Researcher: The target is a phosphopantetheine-binding protein from an unclassified Streptomyces, possibly one domain of it, and the binder is a nanobody.

Target sequence: MGIHHMSDSYPAITKILTETFGVDPEEVHPEATFDSLSLDSLSLAELSLLVEERTGQRLEDLPPTATLTDAVQALDRLTSGAPDVAAPGGTER

Starting design: QVQLQESGGGLVQAGGSLRLSCAASGSGFIIYAMGWYRQAPGKEREFVAGILSTGSTVYADSVKGRFTISRDNDTVYLQMNSLKPEDTAVYYCAALVTLLDGPLTIKRYWGQGTQVTVSS

Backbone model:
């Protein structure tokens, strides 16, 4: 099986935060919220696209008040439980 | 360095329309996403709409169906229809940008803002 285990979700998200968004690694911890890392709605929406590109999984619409743990749990539900095989249909307009 | 310049704000009656524009200028940058925020007097700045690196759009619930974001190269537009007095605010353009001369990380840049006033 070539699919990553649940523990891979945290490093995937944190790598994008630090390498792509320039978040200070010292501020990255499981209880940090996206807004505490200076990711607002536009940034979080873009983060979701990058996460999907790297993991193959769509990070669900999370508010900026969500924690990194919340995001990991959302991704882990997709990889371990009930994969959604439908293509995303949000490219109009 | 990159600069964002908004235009198109003004005074309009309720039910009217306005179209905002924001052009990015400068050199040596790539824009990944662009969007609009707004700030009414005494309130915090709030997200309005964004157009992401894939062209996908996102909207705040309060503007869905009334506002349309679009992008042409380094210029983003916000078509605002069926305007309400509650839409009165300074509207700020935002962009997620990487500078080619530095760390290839994405930073958020802001415009100076343009006033939209909707009279009842």
């Amino acid at each position: 099986m070539g699919i990553h285990h649940m523990s891979d979700s945290y490093p995937a998200i944190t790598k994008i935060l630090t390498e792509t968004f320039g978040v200070d690694p010292e501020e990255v911890h499981p209880e940090a919220t996206f807004d505490s890392l200076s990711l607002d709605s536009l940034s979080l929406a873009e983060l979701s696209l990058l996460v999907e590109e790297r993991t193959g999984q769509r990070l669900e619409d999370l508010p900026p008040t969500a924690t990194l743990t919340d995001a990991v749990q959302a991704l882990d539900r997709l990889t371990s439980g009930a994969p959604d095989v439908a293509a995303p249909g949000g490219t109009e307009r | 360095q990159v600069q964002l310049q908004e235009s198109g704000g003004g005074l309009v009656q309720a039910g009217g329309s306005l179209r905002l524009s924001c052009a990015a200028s400068g050199s040596g940058f790539i824009i990944y996403a662009m969007g609009w925020y707004r700030q009414a007097p005494g309130k915090e700045r709030e997200f309005v709409a964004g157009i992401l690196s894939t062209g996908s759009t996102v909207y705040a619930d309060s503007v869905k169906g009334r506002f349309t974001i679009s992008r042409d190269n380094d210029t983003v537009y916000l078509q605002m229809n069926s305007l309400k007095p509650e839409d009165t605010a300074v509207y700020y353009c935002a962009a997620l940008v990487t500078l080619l001369d530095g760390p290839l990380t994405i930073k958020r840049y802001w415009g100076q803002g343009t006033q939209v006033t909707v009279s009842s």

How does the nanobody sit?

Modeller: The structures and outcomes here are all predictions, with no measured affinity behind them. Numbering runs sequentially along each chain, rather than following an antibody scheme.

The binder gathers A33 from CDR1, framework residues Y37 and F47, and L96 from CDR3 around the target's L42. Y37 also hydrogen-bonds to target D40 and the L42 backbone. From CDR2, L52 and T54 lie against target L49, while S53 hydrogen-bonds to target E46. Further along CDR3, T105 and I106 cover the target's T20 to G22 stretch, and R108 forms a salt bridge with target D40.

Researcher: Taking this as the parent sequence, what do S56D in CDR2 and L96I in CDR3 do together?

Modeller: The pair ranks far lower. D56 gains a salt bridge to target R58, where serine had no lasting partner. I96 keeps target L42 but loses E46, and binder S53 loses its backbone hydrogen bond to E46. Isoleucine branches nearer the backbone than leucine and may fit less well, but this step cannot separate the mutations.

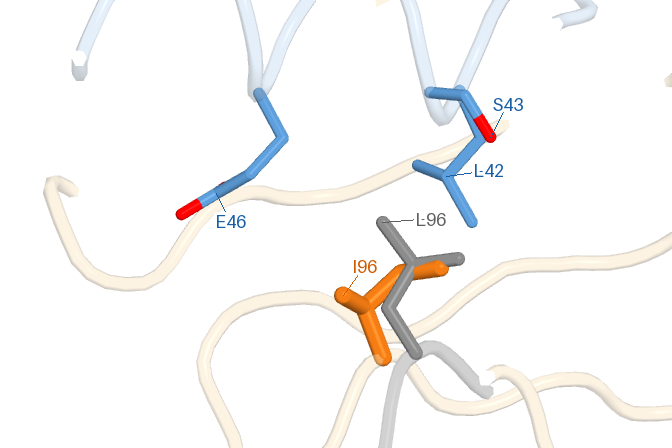
L96I beside target L42, S43 and E46, with the old side chain gray, the new one orange and target residues blue. Each close-up shows one of several predicted models, with close polar atoms joined by dashes; the text counts only contacts that most of the models share.

Researcher: What about L104N in CDR3?

Modeller: It ranks level with the parent sequence, which stays in place. Leucine only grazes target E19, and asparagine grazes E19 and T20, so a hydrophobic side chain seems unnecessary here. Binder S53 loses its hydrogen bonds to target E46 at no evident cost.

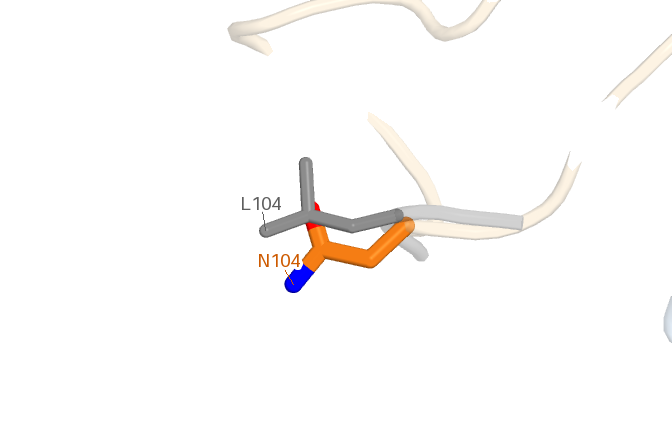
L104N, with no target residue near enough to draw.

Researcher: And G55K with T57V, both in CDR2?

Modeller: The score is essentially unchanged, and neither is kept. These positions make no consistent contact with the target before or after, so the added charge and hydrophobic surface presumably have nothing to act on.

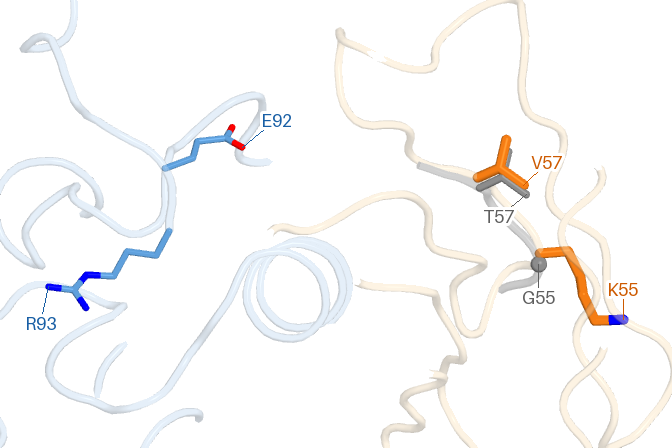
G55K and T57V, shown with target E92 and R93.

Researcher: How does L104N fare alongside T105I?

Modeller: That combination scores above the parent sequence and replaces it. N104 again brushes target E19 and T20, while I105 rests on T20 and G22 as threonine did. Since L104N alone is neutral, the gain probably comes from T105I or the pairing. Isoleucine keeps threonine's branching but trades the hydroxyl for hydrocarbon, which may cover this patch better. The gain comes despite binder S53 losing its hydrogen bonds to target E46, and binder R108 its bond to the target's S38 backbone.

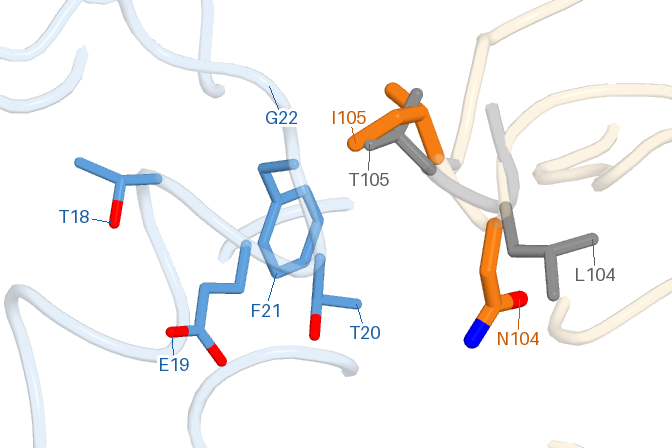
T105I and L104N by the target stretch from T18 to G22.

Researcher: From that new parent sequence, what does L96V do?

Modeller: It is far inferior by the score. Leucine reaches target L42 and E46, whereas with valine the complex has no reliable predicted arrangement. The shorter side chain may leave a gap at the center of the interface.

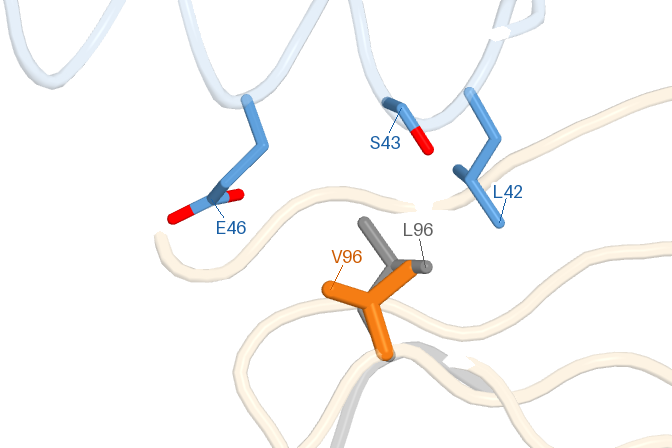
L96V with target L42, S43 and E46.

Researcher: What happens with I106G in CDR3?

Modeller: The design scores far below the parent sequence. Isoleucine lies against target T20 and F21 while its backbone hydrogen-bonds to that of T20. With glycine, no dependable binding mode emerges. Losing the side chain probably removes hydrophobic contact and loosens the loop that presents this bond.

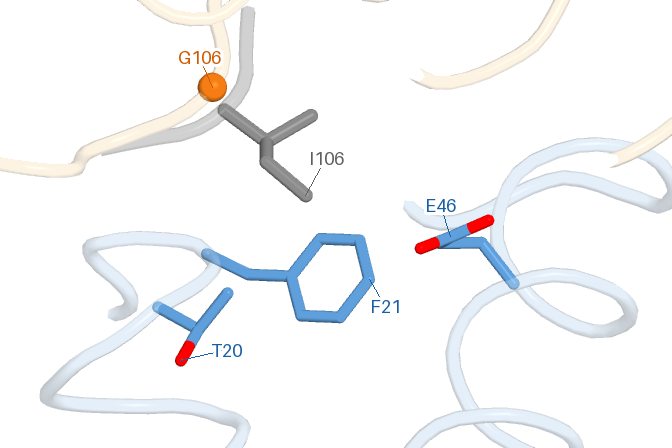
I106G near target T20, F21 and E46, with the variant laid onto the earlier design's pose.

Researcher: And I106M together with S53R in CDR2?

Modeller: They rank about even with the parent sequence and are not carried forward. M106 preserves the backbone bond and the contacts with target T20 and F21, and reaches E46 too. Where S53 only skims target L49, arginine leans on it and forms salt bridges with target E46 and E53. Position 106 seems to accept another large hydrophobic residue, but the extra contacts bring no net gain.

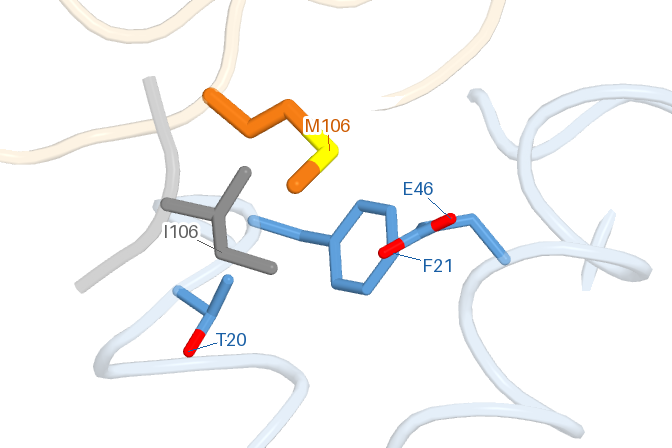
I106M among target T20, F21 and E46.

Researcher: What does G35Y in CDR1 do?

Modeller: It ranks much lower. Glycine sits at the fringe of target L42, and with tyrosine the prediction cannot place the binder with confidence. The ring probably fills space that L42 needs.

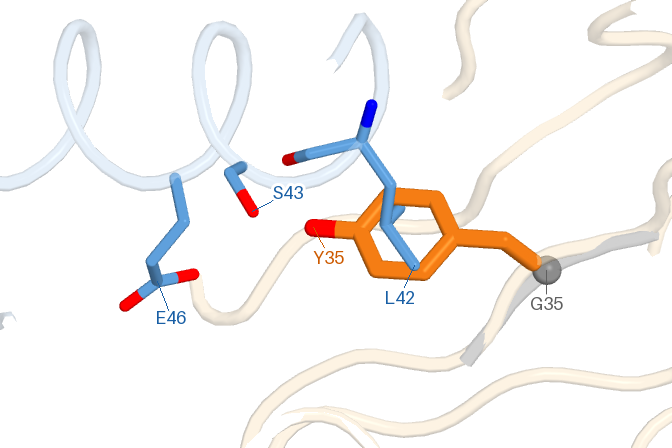
G35Y by target L42, S43 and E46, with the variant overlaid on the earlier design's pose.

Researcher: How about Y32V in CDR1 with T54L in CDR2?

Modeller: The ranking hardly moves, so the parent sequence stands. V32 settles against target E46, which tyrosine only brushed, while L54 loses threonine's contact with target L49. The changes may offset each other, or both may matter little.

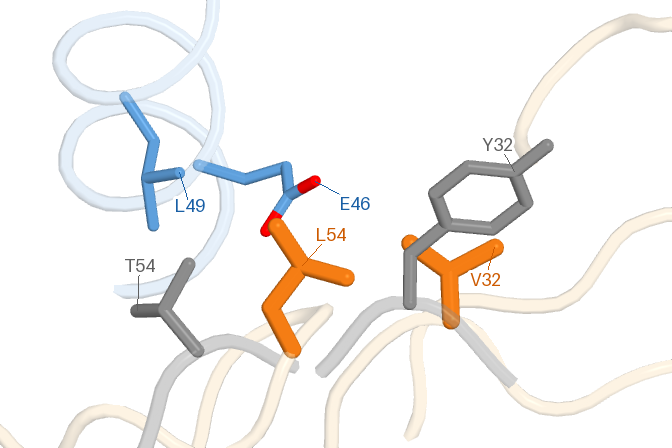
Y32V and T54L with target E46 and L49.

Researcher: What comes of G50A in CDR2 plus R108F in CDR3?

Modeller: Together they score well below the parent sequence. F108 touches target D40 and L42 but cannot make arginine's salt bridge to D40. A50, like glycine, is only just in reach of target L42, yet binder A33 and F47 lose contact with that leucine, and binder Y37 no longer lies against D40. The lost charge, crowding by the new methyl group, or both could be responsible.

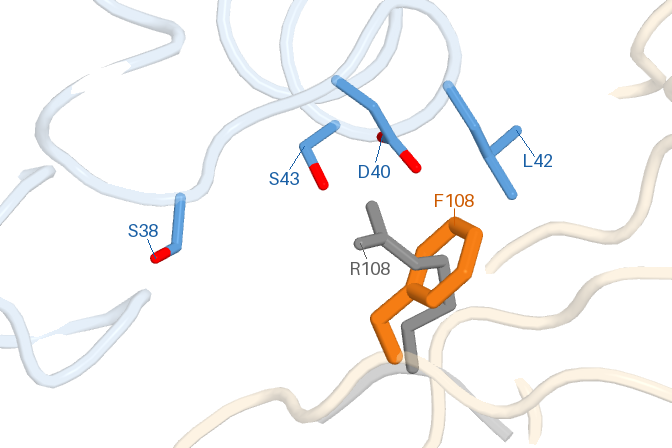
R108F with target S38, D40, L42 and S43.

Researcher: And S53A by itself?

Modeller: It scores on a par with the parent sequence and is not adopted. Serine's light contact with target L49 disappears with alanine. The hydroxyl appears dispensable, in keeping with how readily its bonds to target E46 come and go.

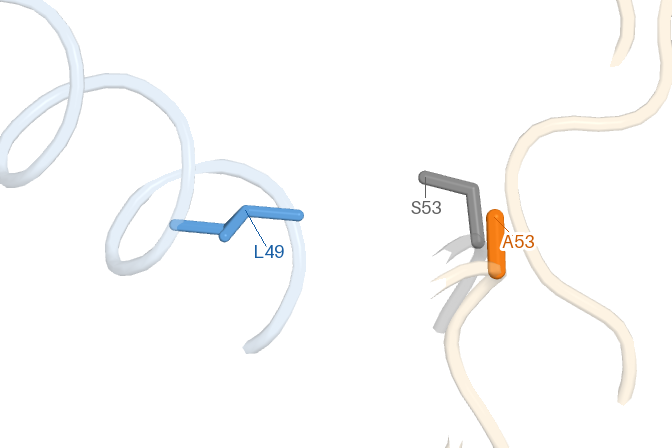
S53A beside target L49.

Researcher: What does L96I do alone?

Modeller: By the score it is greatly inferior. Isoleucine keeps target L42 but exchanges E46 for S43. This mutation is thus enough for a large drop without S56D. The two side chains are isomers, so shape is the likely issue: branching next to the backbone, as valine also does, seems to suit this spot poorly.

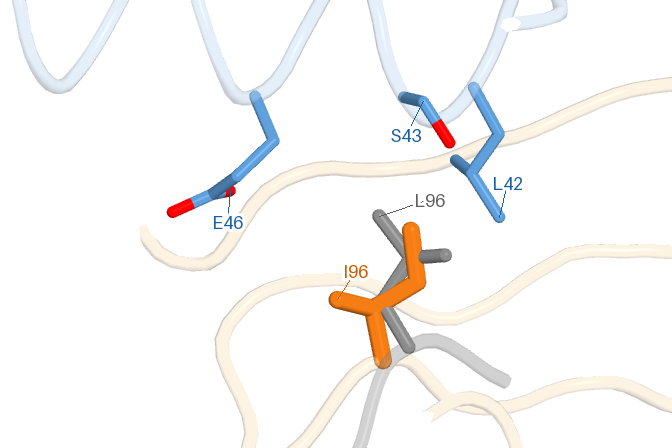
L96I against target L42, S43 and E46.

Researcher: What about A94Q, at the base of CDR3?

Modeller: It ranks neither higher nor lower to speak of, and is left out. Alanine is in marginal contact with target L42, whereas glutamine hydrogen-bonds to target D40. Binder Y37 also gains a bond to the target's S41 backbone. Such bonds may only repay the cost of taking polar groups out of water.

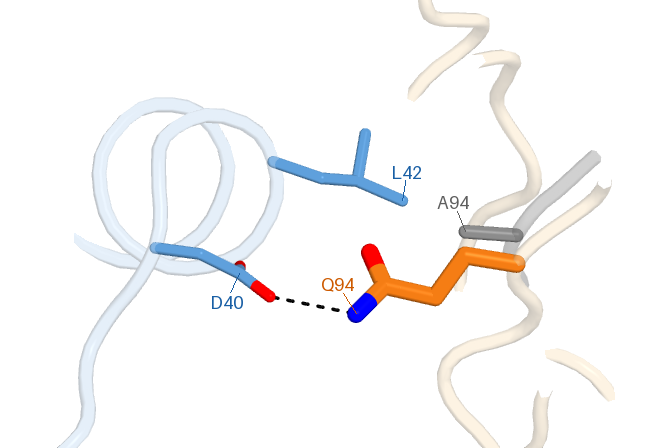
A94Q with target D40 and L42.

Researcher: How does G50N fare?

Modeller: It scores far below the parent sequence. Asparagine presses on target L42, which glycine hardly met, but binder F47 loses L42 and binder Y37 stops lying against target D40. Those same losses appear in the step containing G50A, suggesting that a side chain here disturbs how the framework seats the target.

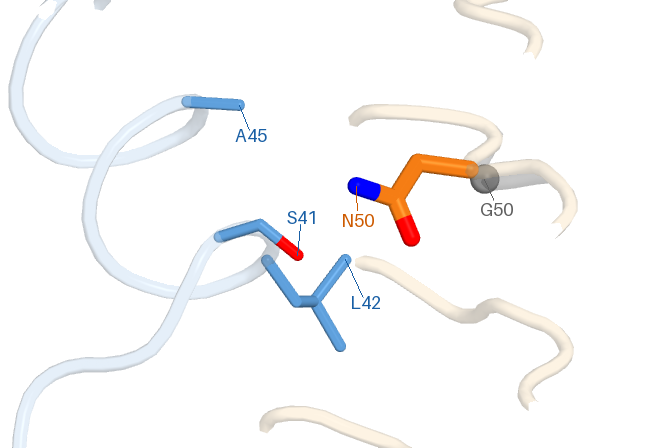
G50N near target S41, L42 and A45, with the old binder laid onto the new pose.

Researcher: And L96R?

Modeller: Arginine ranks far lower than leucine. The parent sequence's contacts with target L42 and E46 give way to an uncertain placement of the whole binder. Although E46 offers an opposite charge, a long, charged side chain probably fits badly beside L42. Like valine and isoleucine, it seems unable to reproduce leucine's fit.

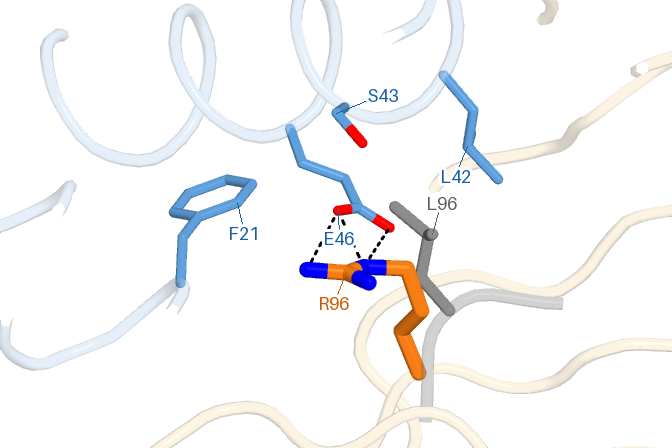
L96R with target F21, L42, S43 and E46.

Researcher: What do G35S and N104Q do as a pair?

Modeller: They are inferior by a wide margin in the score. The binder adopts a different pose: position 35 moves from the edge of target L42 to that of L49, and position 104 from target E19 and T20 to P63 and P64. I suspect G35S, since tyrosine there also ranks far lower and position 104 accepts both leucine and asparagine, but neither mutation is isolated.

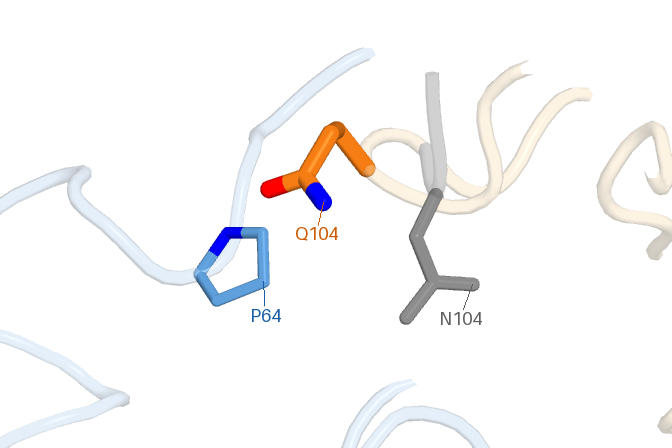
N104Q near target P64, with the old binder superimposed on the new pose.

Researcher: What about I105M?

Modeller: It ranks lower, so isoleucine stays. Methionine meets the same target residues, T20 and G22, and the contacts do not explain the drop. With threonine also behind isoleucine, this position may prefer a side chain that is both hydrophobic and branched.

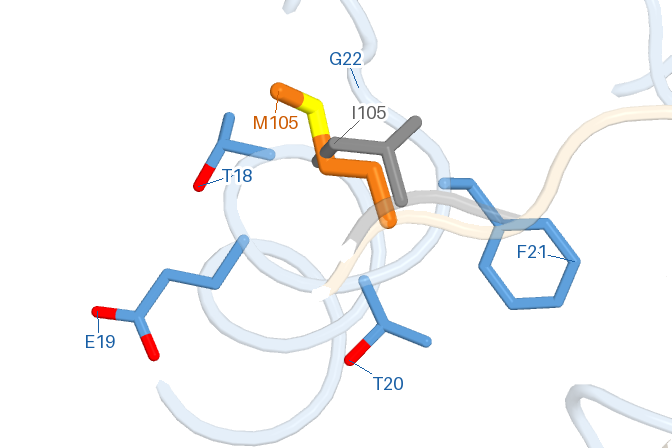
I105M along target T18, E19, T20, F21 and G22.

Researcher: And Y32R in CDR1?

Modeller: It scores above the parent sequence and takes its place. Tyrosine grazes target E46, and arginine grazes both E46 and L50. A positive charge near this acidic surface may help, though no salt bridge appears. Binder R108 gains a hydrogen bond to target S43, but that bond also turns up in neutral and lower-ranking variants, so it is a weak explanation.

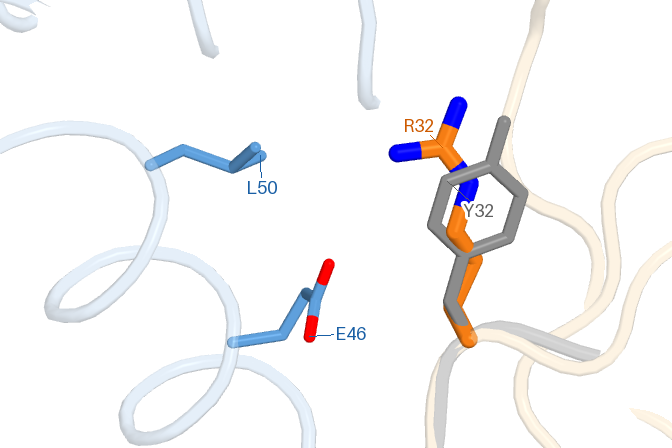
Y32R with target E46 and L50.

Researcher: Which design ranks highest overall?

Modeller: The one carrying Y32R, L104N and T105I. It ranks far above the start, and its interface is predicted with confidence.

Its sequence: QVQLQESGGGLVQAGGSLRLSCAASGSGFIIRAMGWYRQAPGKEREFVAGILSTGSTVYADSVKGRFTISRDNDTVYLQMNSLKPEDTAVYYCAALVTLLDGPNIIKRYWGQGTQVTVSS

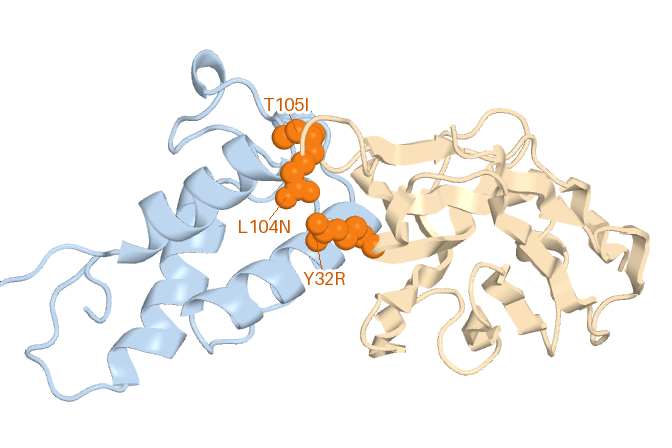
The whole final complex, with the target pale blue, the binder pale orange and the side chains that differ from the start as orange spheres.

Researcher: What does this target want from a binder?

Modeller: The predictions favor a close-fitting pocket for target L42, lined by binder A33, Y37, F47 and L96. Position 96 calls for leucine over isoleucine, valine or arginine. Binder positions 35 and 50 appear best left as glycine, since every variant adding a side chain there ranks far lower, though some include another mutation.

Over the target's T20 to G22 stretch, the predictions favor isoleucine at binder position 105 and a large hydrophobic residue at 106, along with its backbone bond to T20. They support keeping binder Y37 and R108 against target D40, although R108 is never changed alone, and they prefer arginine at binder position 32, near target E46. Binder L52 supplies contact with target A45 and L49, but its importance is untested.

Extra polar contacts from binder positions 53 and 94 bring no evident predicted gain. The main things to avoid are crowding or reshaping the pocket for target L42 and stripping the hydrophobic cover from target T20 and F21.